# Nanobody mutations against a bacterial multi-ubiquitin domain-containing protein

Target, a bacterial multi-ubiquitin domain-containing protein: MAKDIITYFVDGEEQTTEEHKLTVAQILENAGFTPATDYILTRQNGHHDFTDYNQEVPLRNGEKFTTRFIGVTPTSWVK

Starting nanobody, numbered sequentially like the target: QVQLQESGGGLVQAGDSLRLSCTTSGSSFRNLIMGWFRQAPGEEREFGASINGGDSTNYADSVKGRFTISRDNAKNTVYLQMNSLKAEDTAVYYCAAAEPLRGRAGNYRVYWGQGTQVTVSS

Co-folded model of the target and the binder:
Amino acid sequence: MAKDIITYFVDGEEQTTEEHKLTVAQILENAGFTPATDYILTRQNGHHDFTDYNQEVPLRNGEKFTTRFIGVTPTSWVK
Amino acid sequence: QVQLQESGGGLVQAGDSLRLSCTTSGSSFRNLIMGWFRQAPGEEREFGASINGGDSTNYADSVKGRFTISRDNAKNTVYLQMNSLKAEDTAVYYCAAAEPLRGRAGNYRVYWGQGTQVTVSS
């Protein structure tokens, strides 16, 4: 039997899953934002940041997320 | 690929305020660490201030308390509010962006603007 594929977006990049929910960390890392703890995940039109990386997020087709980098700031800004 | 454009420089008197702006294009602004640097004639470029995607800031001791960095993610713009300007603040001010390389923690690609002149007369 075919499984339902859920399509969602992180920073505008398409993601797919067969899961009905993923953790915040899974959403970030599956999209290439590693380690997840260097990033804040937010629903694109939401005003609340996800604060628990182990929190499960129910997914619907067309869901859109954005990220903000909060990892270590470089000590040297040499190109 | 990130492009940076500074504005807001000029000639002011000691004690004045001035606000610099830097608009970005070409990449996700939210994931850039934004910074302001400055370079006086005959000197090395020096760090002034930085702000990350979570609004955590750092300042050089020479500007702490007088300069404020902020960002507006909706406008892809970082600001430097410079108060109580002194002659020693005279420099070319450069906007910079550090783009974290995905999958490589602690590694960044750095982009620089062309600079804007700030001159503070006594």

All structures and binding outcomes here were computed from modeled complexes, not measured.

## CDR2 and CDR3 around target F69

The first variant carried N52Y, in CDR2, where the binder's asparagine only grazed target F69, I70, G71 and T73. After N52Y, the binder was predicted to bind far more loosely. The model could not place the variant reliably, perhaps because an aromatic ring did not fit so near the target backbone.

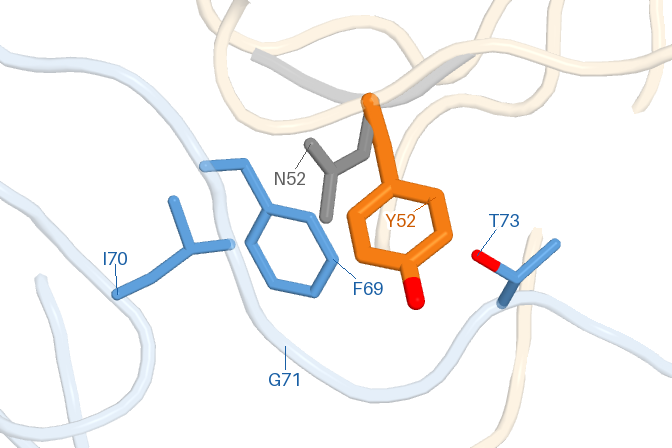
N52Y overlaid on the earlier pose near target F69, I70, G71 and T73, with the old side chain gray, the new one orange and target residues blue. Each close-up shows one of several predicted models, with close polar atoms joined by dashes; some don't hold up in repeat predictions, and the text doesn't count them.

G54A+Y108F changed a CDR2 glycine that brushed target F69 and I70, and a CDR3 tyrosine that packed against target F69 and P74 and hydrogen-bonded to the V72 backbone. I'd call the pair a heavy loser for predicted binding. A54 met target I70 and F108 kept the ring contacts, but the V72 bond disappeared, as did CDR1 hydrogen bonds to target T67 and F69. Those losses may have mattered, though neither mutation could be blamed alone.

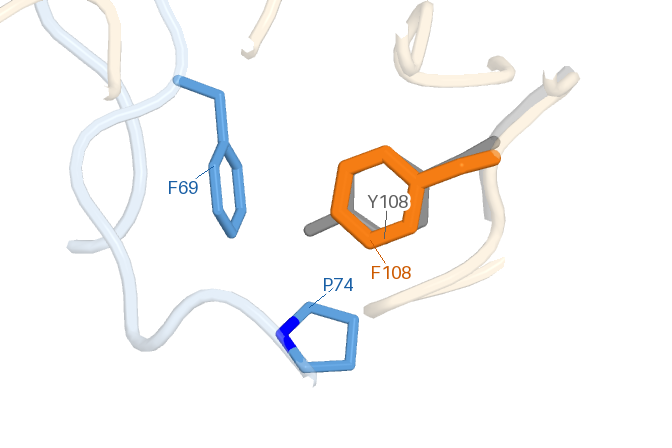
Y108F beside target F69 and P74, with the old binder overlaid on the new pose.

## CDR1 and the neighboring loops

R30G removed a CDR1 side chain that lay against target T66 and R68, at a position whose backbone hydrogen-bonded to that of target F69. Placed in the reference, still the starting design, R30G shifted predicted binding favorably. Glycine kept the backbone bond, although binder N31 lost its contacts with F69. Taking a positive charge away from target R68 plausibly relieved repulsion. This variant became the reference.

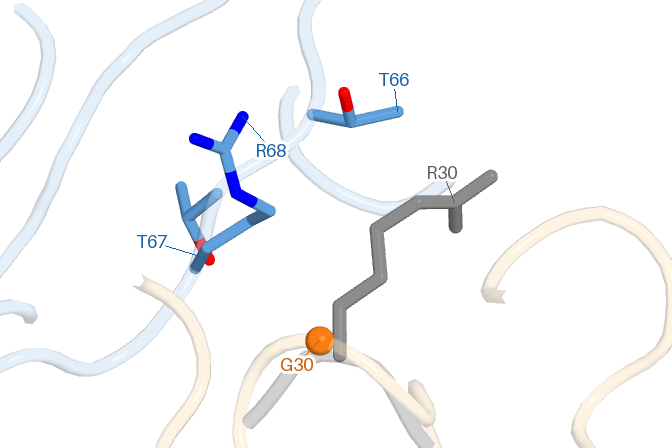
R30G beside target T66, T67 and R68.

G54K+G103D replaced glycines that skimmed target F69 and I70 from CDR2 and target T34 from CDR3. In this variant, the binder's modeled hold on the target was much weaker. K54 reached target I40 and I70, while D103 found no lasting partner. Either loop may have needed glycine's small size or backbone freedom.

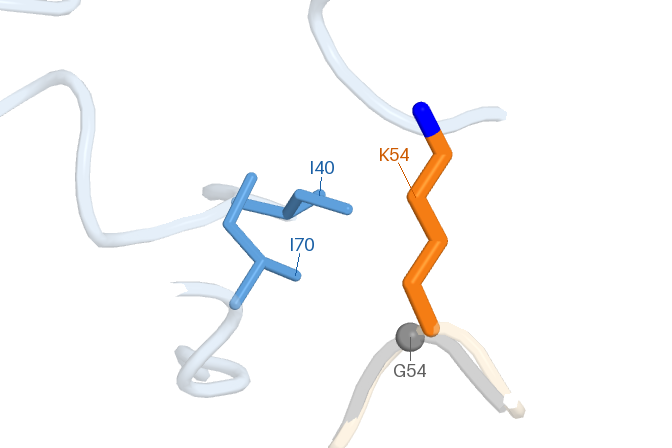
G54K beside target I40 and I70.

G30N+I33Q altered two CDR1 residues: the glycine bonded to the target F69 backbone, and an isoleucine nestled against target F69, T73 and W77. The prediction was that the pair would render the binder far less potent at binding than the reference. No dependable complex emerged. A polar amide probably suited that largely hydrophobic patch poorly, but G30N may also have contributed.

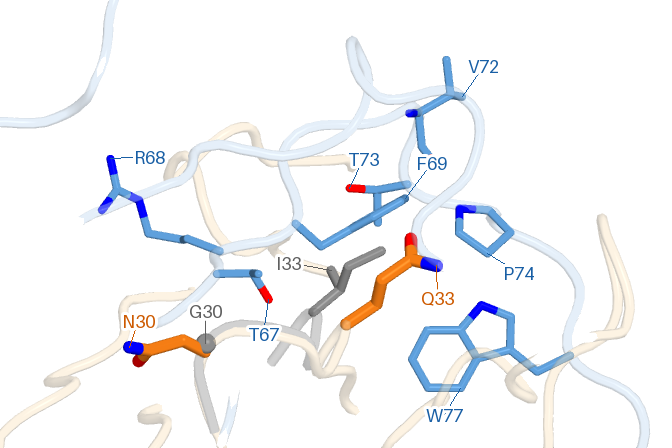
I33Q and G30N among target T67, R68, F69, V72, T73, P74 and W77.

N31L replaced a CDR1 asparagine that hydrogen-bonded to target D11 and T67. Here's what it did to this binder: it kept predicted affinity about unchanged. Leucine packed against target F33, Y39 and T67, so hydrophobic contact apparently made up for the lost bonds. The reference kept N31.

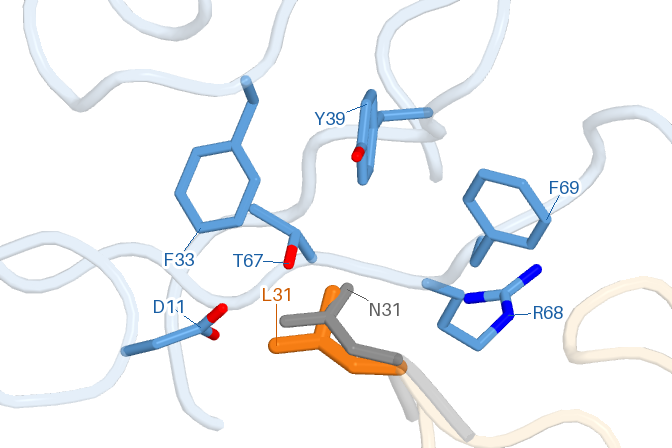
N31L among target D11, F33, Y39, T67, R68 and F69.

N52T+G54M changed two CDR2 residues in light contact with the target stretch from F69 to T73. After these mutations, the binder was expected to bind much more loosely. Its position on the target was uncertain. Both sites had already appeared in poor variants, suggesting that this loop tolerated little change despite its sparse contacts.

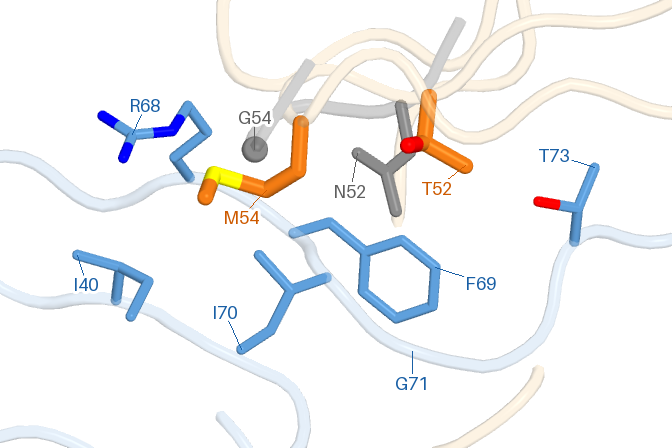
G54M and N52T near target I40, R68, F69, I70, G71 and T73.

## The surface around target P74 and W77

A96K+P100M changed CDR3 residues resting on target W77 and F69, respectively. I'd call the pair neutral for predicted binding. Both contacts survived, K96 added a hydrogen bond to the W77 backbone, and the binder's framework reached target V78. Losses elsewhere, including the salt bridge from binder R102 to target E13, may have offset the gains. Neither mutation was kept.

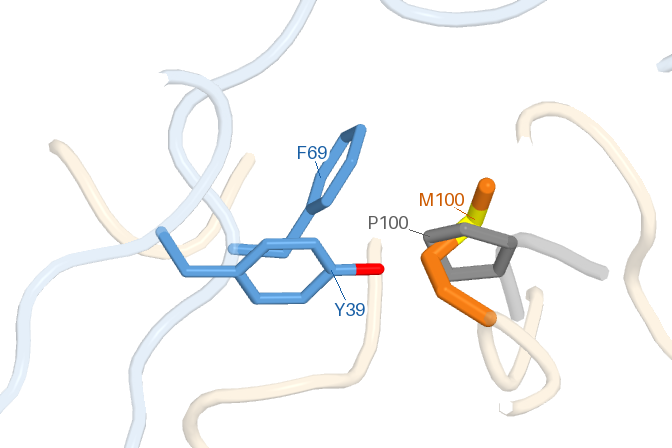
P100M beside target Y39 and F69.

A98L enlarged a CDR3 alanine that sat against target P74 and W77. Placed in the reference, it left computed binding about where it was. Leucine touched the same residues. Binder S50 gained contact with W77 as binder V110 and W112 lost theirs, which suggested that packing had been redistributed without a net gain. The reference stayed the same.

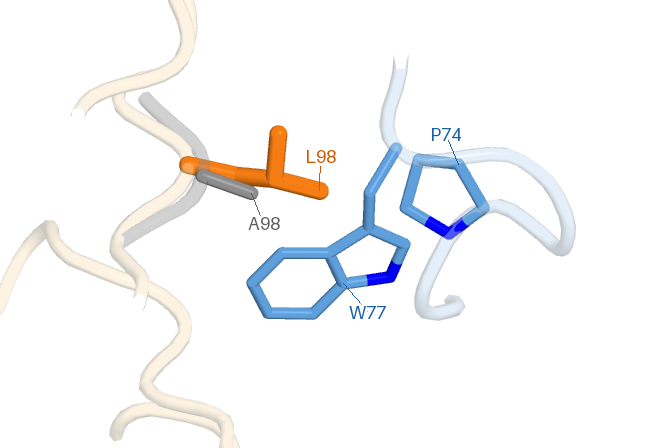
A98L beside target P74 and W77.

I33L moved the branch point of the CDR1 side chain lying against target F69, T73 and W77. In the I33L variant, the binder's predicted hold was far weaker. The model found no trustworthy binding arrangement. Since leucine matches isoleucine in size and hydrophobicity, the site seemed to demand a particular shape.

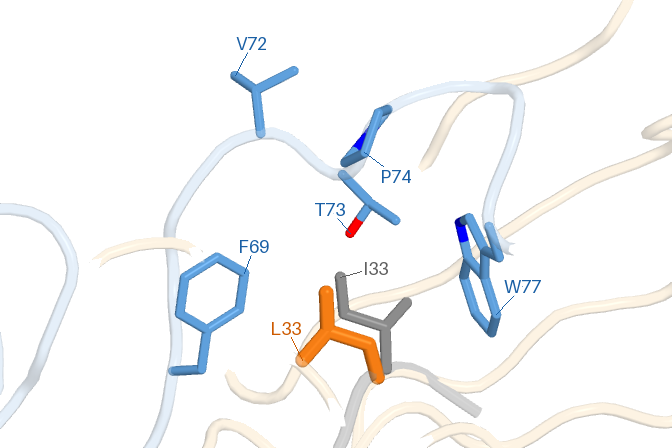
I33L near target F69, V72, T73, P74 and W77.

A98T+Y108F changed the binder's alanine on target P74 and W77 and its tyrosine on target F69 and P74, which also bonded to the V72 backbone. The computation suggested that the pair would render the binder much less potent at binding than the reference. The packing partners were unchanged, but the V72 bond was gone. That loss, or threonine's hydroxyl beside two hydrophobic rings, could have been responsible.

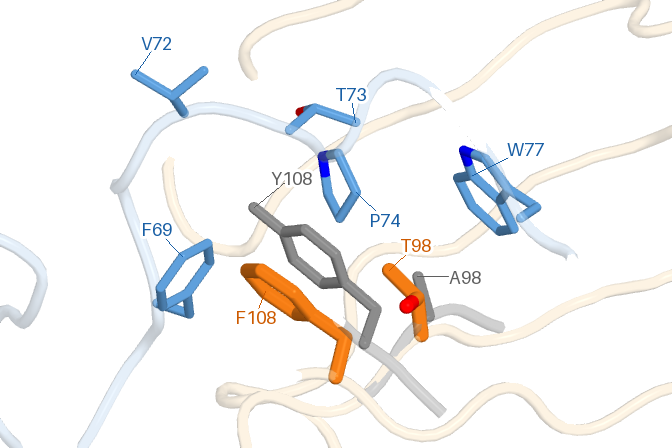
Y108F and A98T near target F69, V72, T73, P74 and W77.

G35L added a side chain where the binder's CDR1 glycine lightly brushed target W77. Here's what G35L did: it sharply lowered predicted affinity. No convincing complex formed in the model. Leucine probably filled space that the target tryptophan needed.

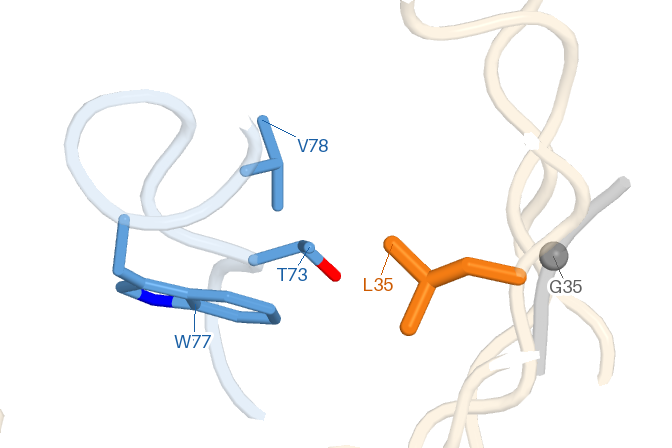
G35L near target T73, W77 and V78.

## The CDR loops across both aromatic patches

N31L+A98L combined two mutations already tried singly, replacing the binder's asparagine bonded to target D11 and T67 and its alanine on target P74 and W77. After both, the binder was predicted to bind more tightly. L31 packed against target D11, F33 and Y39, and L98 against P74 and W77. Binder N52 gained a hydrogen bond to the target G71 backbone, while binder Y108 lost its V72 bond and R102 its E13 salt bridge.

Each leucine had been neutral alone, so the gain appeared to need both, perhaps because together they settled the binder into a closer fit. This variant became the reference.

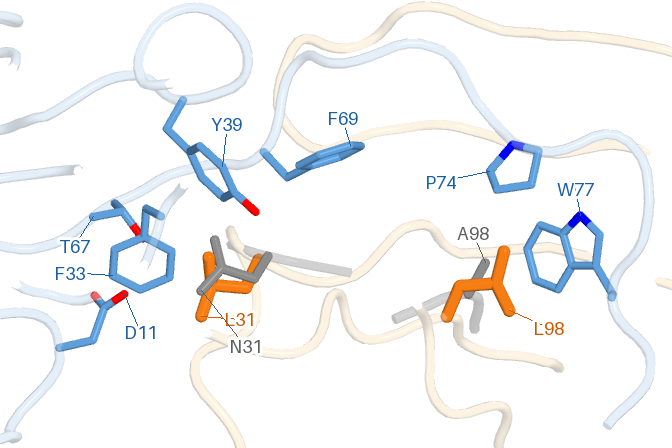
N31L and A98L with target D11, F33, Y39, T67, F69, P74 and W77.

A105P+Y108F changed a CDR3 alanine at the fringe of target T34, and the binder's tyrosine on target F69 and P74. I'd call the pair a winner for predicted binding. P105 packed against T34 and may have stiffened the loop, while F108 kept both ring contacts. Unlike in the earlier Y108F variants, the tyrosine had no V72 bond left to lose, which may have made its hydroxyl dispensable. The two effects were not separated, and both mutations entered the reference.

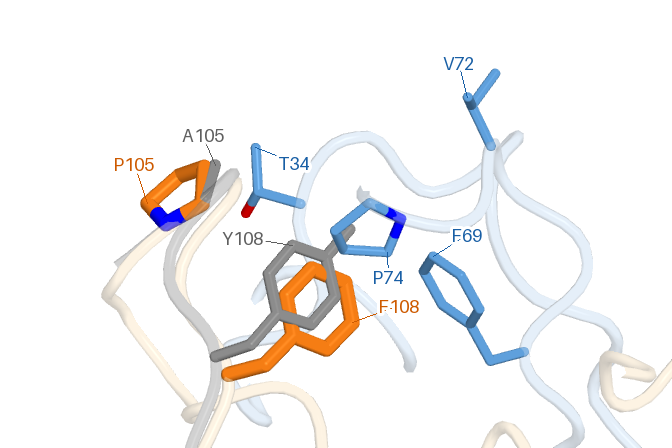
Y108F and A105P near target T34, F69, V72 and P74.

L31I+L98T replaced the binder's leucines on target F33 and Y39 and on target P74 and W77. Placed in the reference, the pair shifted predicted binding very unfavorably. I31 touched target T67 instead of the aromatic rings, T98 kept its partners, and binder N52 lost its hold on target I70. These beta-branched side chains may have lacked leucine's reach.

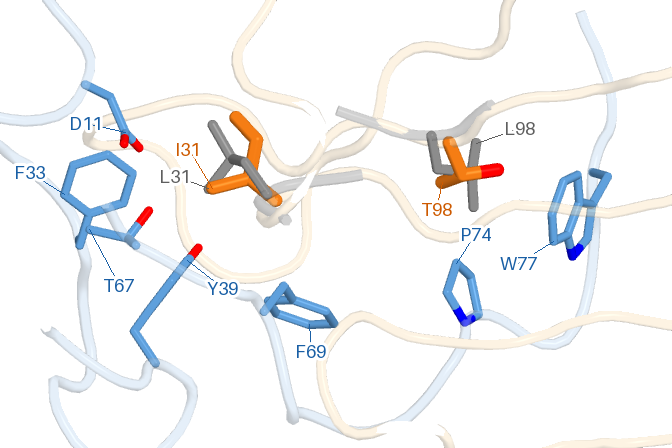
L31I and L98T with target D11, F33, Y39, T67, F69, P74 and W77.

N52K+L98Y changed the binder's asparagine, by then hydrogen-bonded to the backbone of target I70 and G71, and its leucine on target P74 and W77. In this variant, the modeled hold on the target was far weaker. The binder could not be placed with confidence. Lysine was unlikely to reproduce the short amide's bonds, and tyrosine may have crowded W77.

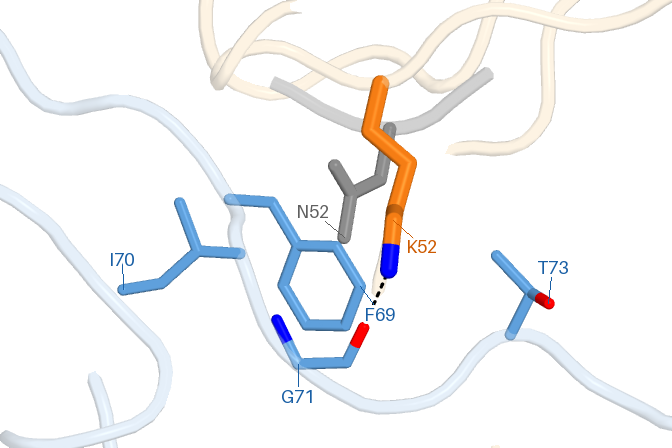
N52K near target F69, I70, G71 and T73.

## What the target favors

The best design carried R30G+N31L+A98L+A105P+Y108F and was predicted to bind far better than the start, in a confidently modeled complex.

Its sequence: QVQLQESGGGLVQAGDSLRLSCTTSGSSFGLLIMGWFRQAPGEEREFGASINGGDSTNYADSVKGRFTISRDNAKNTVYLQMNSLKAEDTAVYYCAALEPLRGRPGNFRVYWGQGTQVTVSS

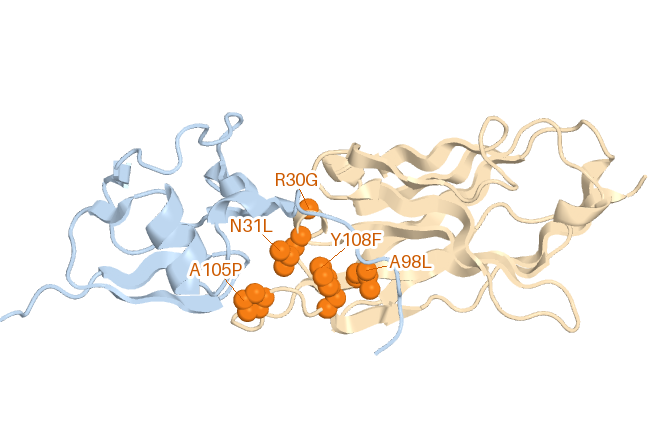
The whole final complex, with the target pale blue, the binder pale orange and the side chains that differ from the start as orange spheres.

The predictions favor hydrophobic, well-fitted side chains around target F69, P74 and W77: isoleucine at binder position 33, leucine at 98 and an aromatic ring at 108, supported by F37, A96 and P100. Leucine at binder 31 covers target F33 and Y39, and paid off together with L98. Proline at 105, against target T34, was favored in combination with F108.

The favored polar contacts largely use the target's backbone. Binder G30 and G53 pair with F69, N52 bonds to I70 and G71, and R102 and G103 bond to V10, D11 and G32.

The predictions argue against arginine at binder 30 near target R68, bulk at 35, and even a conservative swap at 33. Every variant that replaced binder N52, G54 or G103, or put threonine or tyrosine at 98, also fared poorly, though most of that evidence came from paired mutations.